Interviewer: The target is sporulation protein YqfC from Bacillota: MGDIMLKDLRTYILENEFKINILIGKIDIVNYIEIDHFDDTKIMVRYEKGLVVIKGENLTISKLLNDELLILGKIKSFEFK

The starting antibody Fv, numbered sequentially along each chain, is: VH: EVQLVESGGGLVQPGGSLRLSCAASGFTFSSYSMHWVRQATGKGLEWVSGINRDGYTYYPDSVKGRFTISRENAKNSLYLQMNSLRAGDTAVYYCARARRGSLHYRGAMDVWGQGTTVTVSS VL: DIQMTQSPSTLSASVGDRVTITCRASQSVFELLAWYQQKPGKAPKLLIYKADILESGVPSRFSGSGSGTEFTLTISSLQPDDFATYYCKQSLRGYTFGQGTKVEIK

Backbone model:
Amino acid sequence: MGDIMLKDLRTYILENEFKINILIGKIDIVNYIEIDHFDDTKIMVRYEKGLVVIKGENLTISKLLNDELLILGKIKSFEFK
Amino acid sequence: EVQLVESGGGLVQPGGSLRLSCAASGFTFSSYSMHWVRQATGKGLEWVSGINRDGYTYYPDSVKGRFTISRENAKNSLYLQMNSLRAGDTAVYYCARARRGSLHYRGAMDVWGQGTTVTVSS
Amino acid sequence: DIQMTQSPSTLSASVGDRVTITCRASQSVFELLAWYQQKPGKAPKLLIYKADILESGVPSRFSGSGSGTEFTLTISSLQPDDFATYYCKQSLRGYTFGQGTKVEIK
Repeated sequence: MGDIMLKDLRTYILENEFKINILIGKIDIVNYIEIDHFDDTKIMVRYEKGLVVIKGENLTISKLLNDELLILGKIKSFEFK
Repeated sequence: EVQLVESGGGLVQPGGSLRLSCAASGFTFSSYSMHWVRQATGKGLEWVSGINRDGYTYYPDSVKGRFTISRENAKNSLYLQMNSLRAGDTAVYYCARARRGSLHYRGAMDVWGQGTTVTVSS
Repeated sequence: DIQMTQSPSTLSASVGDRVTITCRASQSVFELLAWYQQKPGKAPKLLIYKADILESGVPSRFSGSGSGTEFTLTISSLQPDDFATYYCKQSLRGYTFGQGTKVEIK
């Protein structure tokens, strides 16, 4: 257990994988390649394996970094394409 | 050499239609978001349409429902179909290429054509 | 909609002058701001993106600064080639250009 958990944590820390962290009232998008579209109801995010379309209401950017995007708002749906 | 060349401008009556074309060369057209930006004589620049590389289109309210942007990647061509034209649509129309990448870069228009003139007059 | 307001609308300057143009957004646009130069009868030309990054081939006398709602384009020593109209543009929500600043010879 300890060695497996340490290896998994080390892999998580060492690899910058594309992730979408969904929290109450916000979405954190990490290690995306490109933003194909963003407005207050829709976000289209490109990653190495394809495209994610996120639909919502009152979507706003709270934090913007080179490869990280923190978005506030109500999330209605998401679809991997 | 990276180049954008617009065509199809002309004189048209109010309520009429016109189709603009933009021929792209010197870059991989299918990989870029493309835009139309207009400028009335003596006025500032106004964005009027965009299309991303996935074919998703977007418009400001001023032209939504009247203008349709499209692309033919096999022909390296961008189009703007303009319907229900009004005097306020009189302008030089520029084709522009947007940079690729994260949100910081995608909105910067790094290549522009020389424009084509649309005149809407009785 | 995000409104972009430039000041001044027109300025007169001499070769060698330091020129400063400001652009104010109606809400925060982070660093999602670009500056364009346009000469009469010509297409716009990208100068600066991400608020402070010079486009390739743009002279180093041009610089950009700012974040959020207030941005500045500076020309440290104005050259004859710099007499033009300058536009800021936000790219957070749609694309909105400022109304332009015309830099004229004194």

Designer: All structures and outcomes here are computed predictions, untested by experiment.

Interviewer: In the first trial, does VH R100T do anything to binding?

Designer: Yes, it's predicted to strengthen it greatly, and becomes the baseline. Either side chain at this CDR-H3 position only grazes target E34, so the effect looks indirect. VH G101's backbone now hydrogen-bonds to target E34, VH N52 hydrogen-bonds to target D36, and VH Y56 reaches target L51, although VH S102 and H104 lose contacts. Removing the long arginine may let the loop settle differently.

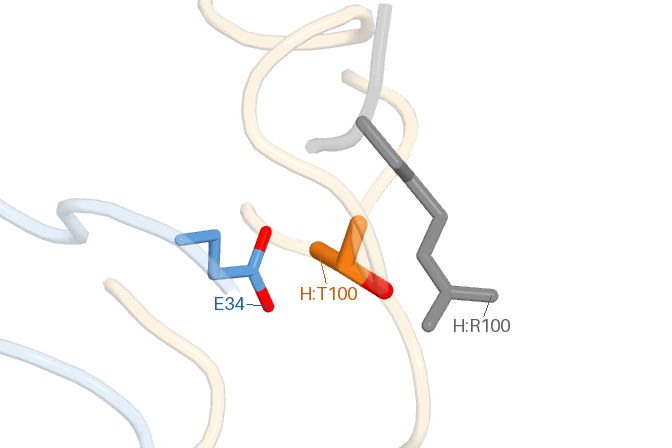
VH R100T beside target E34, with the old side chain gray, the new one orange and target residues blue. These views use one predicted model apiece and draw its polar contacts as dashes; some don't hold up in repeat predictions, and the text doesn't count them.

Interviewer: Is VH Y58F+L103I a gain or a loss?

Designer: A predicted gain, and both edits join the baseline. In CDR-H2, F58 keeps tyrosine's contacts with target H37 and M44, so the hydroxyl seems dispensable. In CDR-H3, I103 keeps the backbone hydrogen bond to target I33 and the packing against Y32, I35 and L64, adding E34. VH H104 also meets target N66. Isoleucine's branching may suit this strand edge, but neither edit can be credited alone.

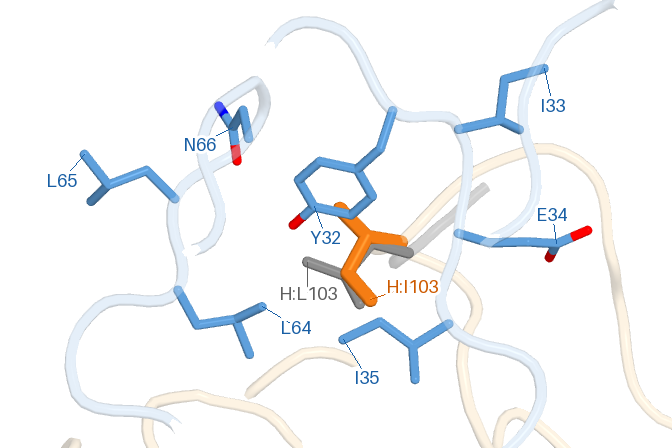
VH L103I among target Y32, I33, E34, I35 and L64.

Interviewer: After VH F58L+T100N, does the binder attach better?

Designer: No, far less well in the prediction. L58 retains target H37 but loses M44, while N100, like threonine, hardly reaches target E34. VH I103 loses its backbone bond to target I33, and a new salt bridge from VH R53 to target D36 apparently can't compensate.

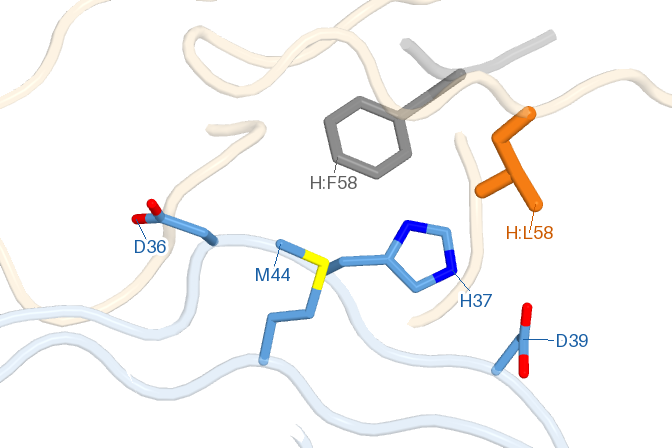
VH F58L near target H37 and M44.

Interviewer: Does VH S102T+I103T outperform the baseline?

Designer: No, it's predicted to underperform. Position 102 stays marginal to the interface. T103 keeps the backbone pairing but trades isoleucine's packing for hydrogen bonds to target Y32 and the I33 backbone. Polar contacts may be a poor substitute beside the target's greasy I35 and L64.

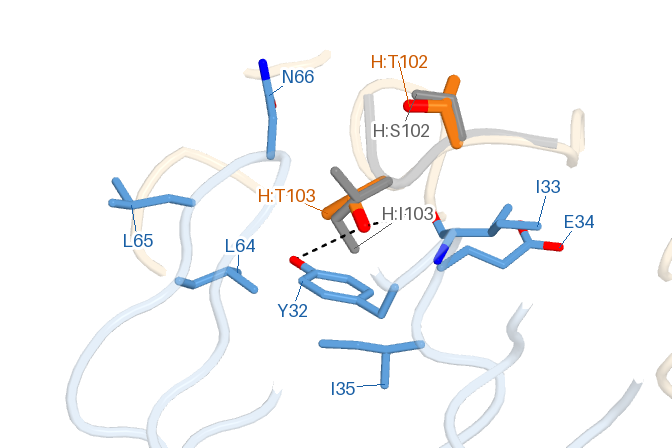
VH S102T+I103T beside target Y32, I33, I35 and L64.

Interviewer: What's your verdict on VH D54S with VL L92Y?

Designer: Unfavourable; predicted binding falls sharply. In CDR-H2, serine removes a like-charge approach to target D36, but reduces the salt bridge with target R46 to a hydrogen bond. In CDR-L3, Y92 adds target I61 to its F38 contact. The lost charge pair is a plausible cause, though the tyrosine could contribute.

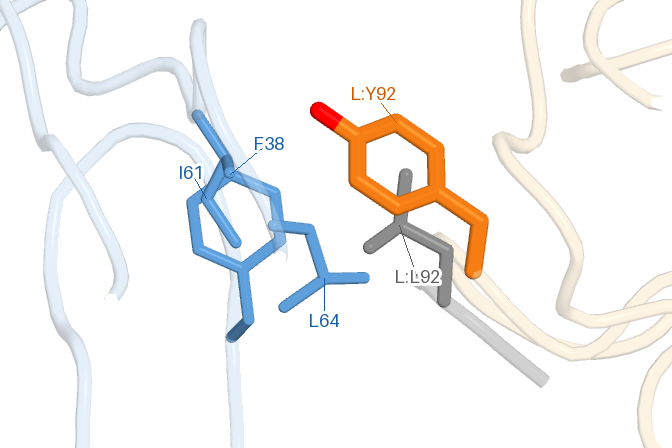
VL L92Y near target F38 and I61.

Interviewer: Does VL R93K affect binding?

Designer: Not really, it's predicted to be neutral, so arginine stays. Lysine in this CDR-L3 position packs less against target D40 but preserves the salt bridge to it and still lies against F38 and D39. Either long, positive side chain seems to serve.

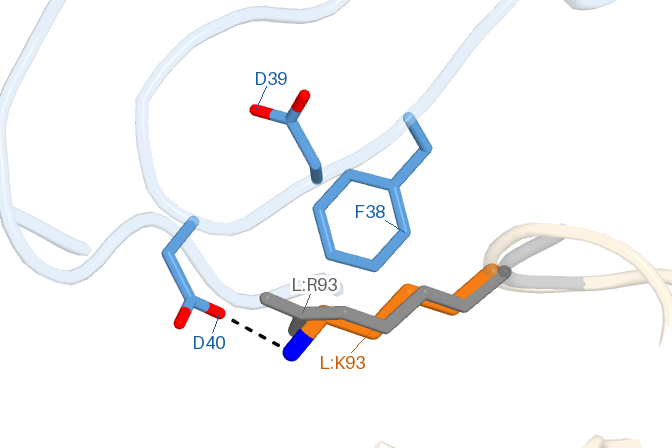
VL R93K beside target F38, D39 and D40.

Interviewer: Gain or loss for VH Y56D?

Designer: Seemingly neither; a computed wash, and it isn't kept. Tyrosine in CDR-H2 rests on target M44 and L51. Aspartate gives up L51 but forms a salt bridge with target K81, so the two changes may cancel.

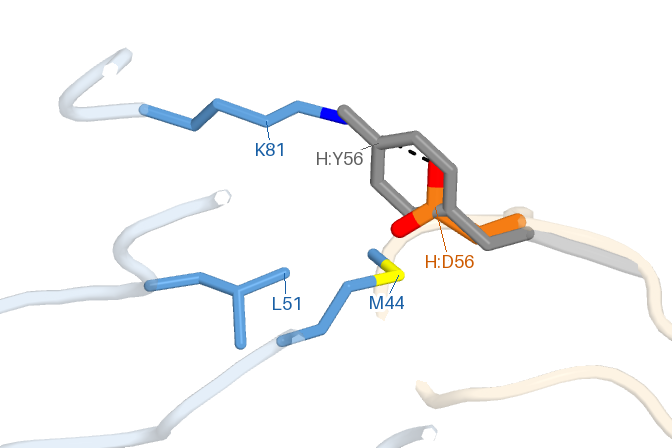
VH Y56D near target M44, L51 and K81.

Interviewer: Does VH S102D with VL L32F attach better?

Designer: No, it's predicted to attach less well. D102 only brushes target I33 and E34, as serine does, but puts a negative charge near that glutamate. In CDR-L1, F32 touches target L64 as leucine does, while VH I103 loses L64 and VL F30 loses target S62 and K63. Repulsion or crowding could be responsible.

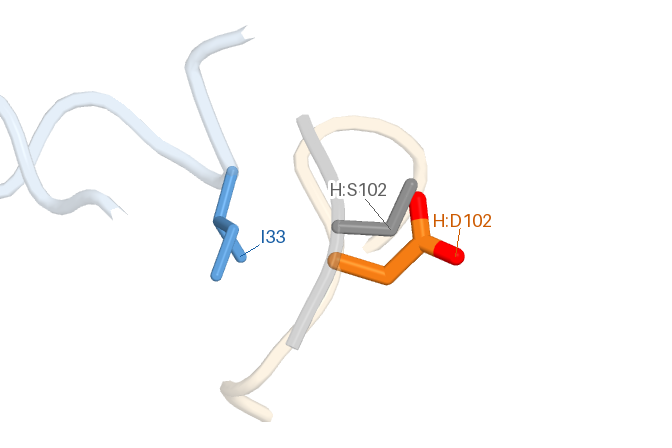
VH S102D beside target I33.

Interviewer: Does VH R106E beat the baseline?

Designer: No, it's predicted to fall far short. This CDR-H3 arginine hydrogen-bonds to the backbone of target I35. Glutamate can't donate that bond and finds no lasting contact, and VH N52's bond to target D36 goes too. A negative charge probably also sits badly near the target's acidic E34 and D36.

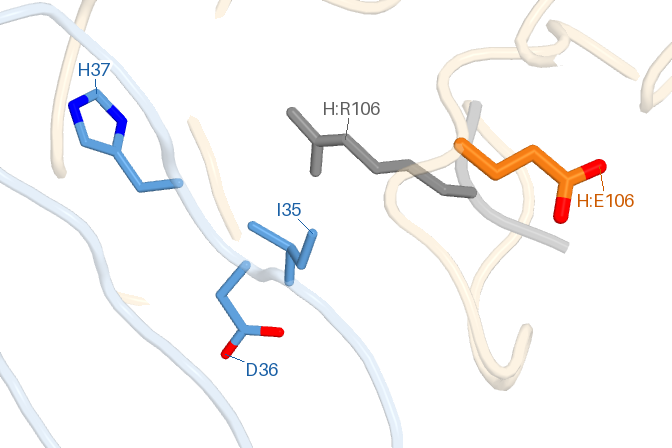
VH R106E near target I35, D36 and H37.

Interviewer: And the verdict on VH Y56F?

Designer: Neutral; predicted binding is flat, so tyrosine stays. Phenylalanine keeps target M44 and L51 and also touches K81. The hydroxyl appears to contribute little.

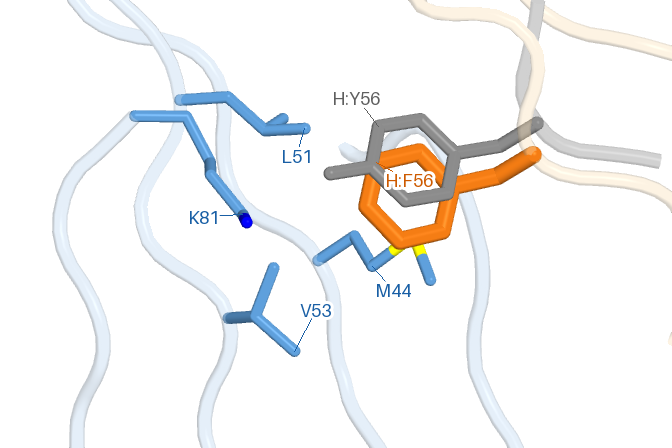
VH Y56F near target M44, L51 and K81.

Interviewer: Does VH R53T+F58S change binding?

Designer: Yes, it's predicted to weaken it. In CDR-H2, R53 forms a salt bridge with target E34 and leans on target R46 despite their like charges; threonine does neither. S58 loses target M44 and scarcely reaches H37. Both shorter side chains give up contacts, so the blame can't be assigned.

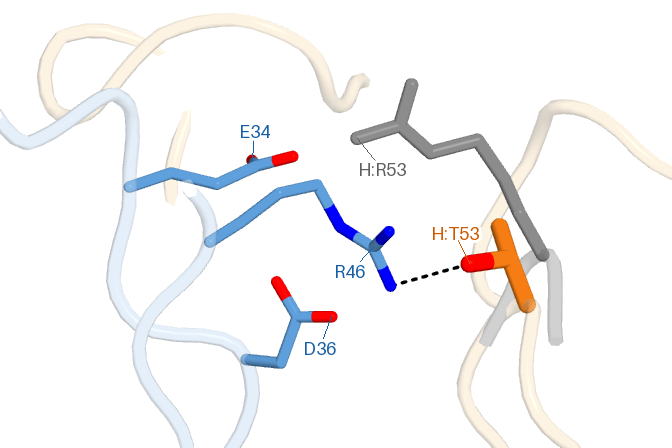
VH R53T near target E34, D36 and R46.

Interviewer: Is VH D54F with VL E31I a gain or a loss?

Designer: A large predicted loss. The variant has no reliable modelled placement, so I can't describe new contacts. E31 in CDR-L1 has no stable partner in the baseline, whereas D54 pairs with target R46. That makes D54F the likelier culprit, without isolating it.

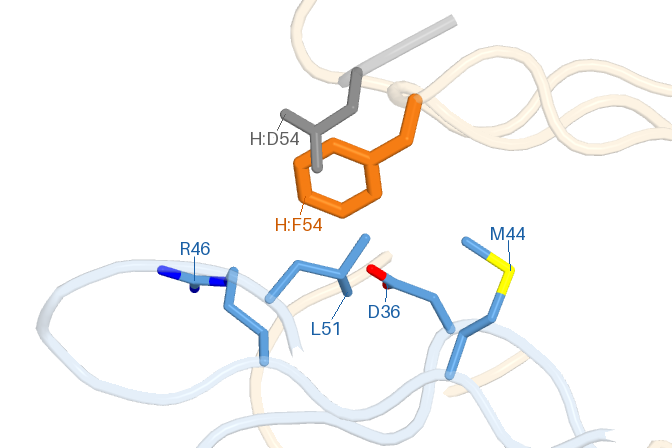
VH D54F near target D36, M44 and R46.

Interviewer: After VL G94M, does it attach better?

Designer: No, about as before in the prediction, so glycine stays. Glycine in CDR-L3 only skims target F38, while methionine lies against target H37 and makes a backbone hydrogen bond with F38. The contacts don't explain why this brings no gain.

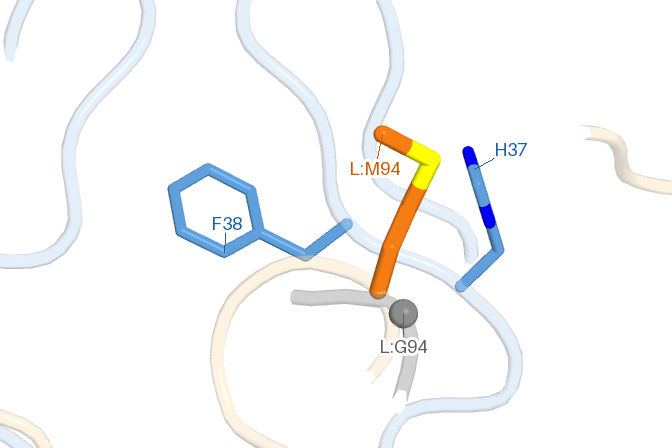
VL G94M beside target H37 and F38.

Interviewer: Does VH D54Q+G101R outperform the baseline?

Designer: No, it's predicted to do far worse, and its position on the target is uncertain. Glutamine removes the charge that pairs with target R46. Arginine adds bulk where glycine's backbone bonds to target E34. Either could unsettle the interface.

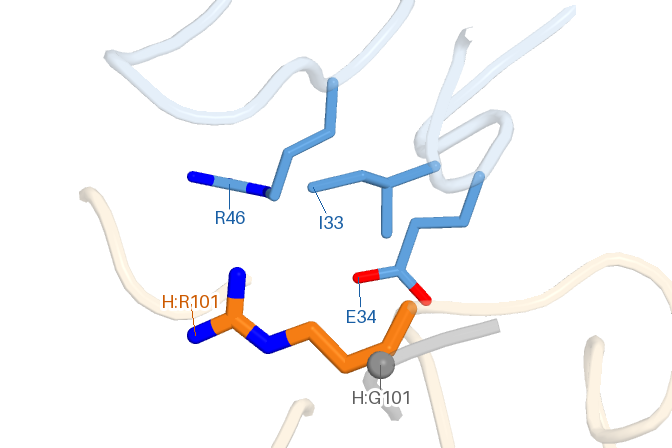
VH G101R near target I33, E34 and R46, with the variant laid onto the baseline's pose.

Interviewer: Your verdict on VH Y56K with VL R93N?

Designer: Strongly unfavourable for predicted binding. K56 loses target M44 and L51, and might be repelled by target K81. N93 loses the salt bridge to target D40 and only grazes F38. VH G101 and I103 also let go of target E34, suggesting a wider disturbance.

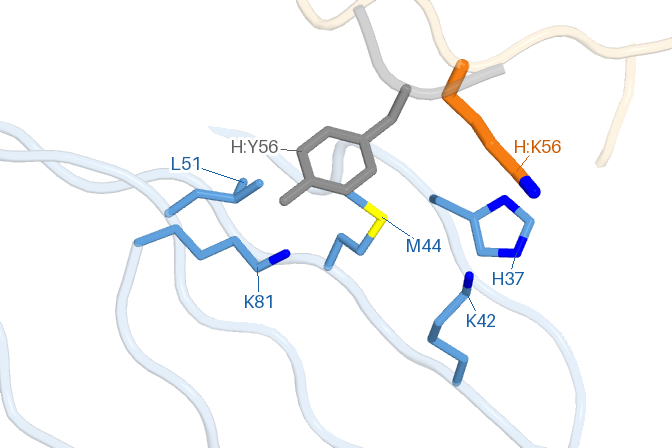
VH Y56K near target M44, L51 and K81.

Interviewer: Does VH I103Y do anything to binding?

Designer: Yes, it's predicted to weaken it greatly. Tyrosine keeps the backbone bond to target I33 and the L64 contact, and reaches N66, but loses Y32, E34 and I35. The ring seems too bulky for the spot that leucine and isoleucine occupy.

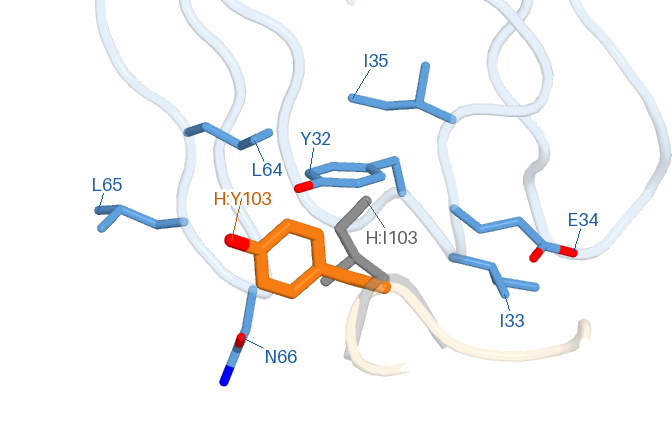
VH I103Y among target Y32, I33, I35, L64 and N66.

Interviewer: Gain or loss with VL G94S?

Designer: Neither, by the prediction, and it isn't kept. Serine makes no lasting contact, and VL R93 packs less against target D40. With methionine also neutral, position 94 looks tolerant.

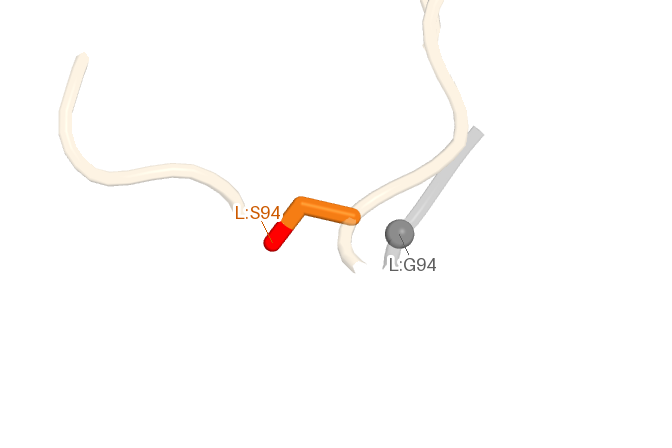
VL G94S, with no target residue close enough to draw.

Interviewer: With VL R93N alone, does it attach better?

Designer: No, it's predicted to attach less well. Asparagine still touches target F38 and D39 but loses the D40 salt bridge. Since lysine is tolerated, the positive charge probably matters. The drop is smaller than with VH Y56K alongside, suggesting that edit does harm too.

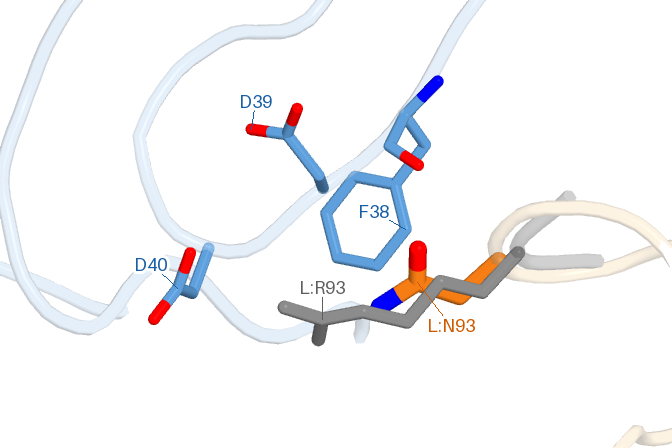
VL R93N beside target F38, D39 and D40.

Interviewer: Which design is best overall?

Designer: The one carrying VH Y58F+R100T+L103I, predicted to bind far better than the start, with a confidently modelled interface: VH: EVQLVESGGGLVQPGGSLRLSCAASGFTFSSYSMHWVRQATGKGLEWVSGINRDGYTFYPDSVKGRFTISRENAKNSLYLQMNSLRAGDTAVYYCARARTGSIHYRGAMDVWGQGTTVTVSS VL: DIQMTQSPSTLSASVGDRVTITCRASQSVFELLAWYQQKPGKAPKLLIYKADILESGVPSRFSGSGSGTEFTLTISSLQPDDFATYYCKQSLRGYTFGQGTKVEIK

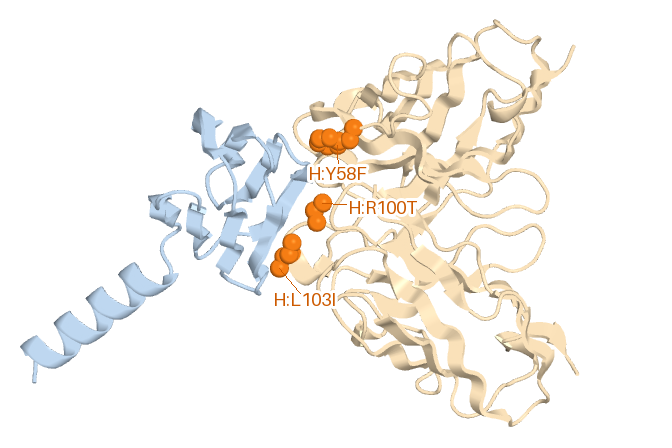
The final complex, with the target pale blue, the binder pale orange and side chains that differ from the start as orange spheres.

Interviewer: What does this target want from a binder?

Designer: The predictions favour CDR-H3 lying along the target's I33 to I35 strand, held by hydrogen bonds from VH G101, I103 and R106. They prefer threonine to arginine at VH 100, and a branched aliphatic side chain at VH 103, against target I35 and L64. VH F58 covers target H37 and M44, while VL F30 and L32 flank target L64.

They also favour matched charges: VL R93 or lysine for target D40, and probably VH R53 for target E34 and VH D54 for target R46, though those two change only alongside other edits. VH 56 accepts tyrosine, phenylalanine or aspartate, and VL 94 is permissive. The predictions argue against glutamate at VH 106, tyrosine at VH 103 and asparagine at VL 93, and more tentatively against threonine at VH 103, lysine at VH 56 and losing the ring at VH 58.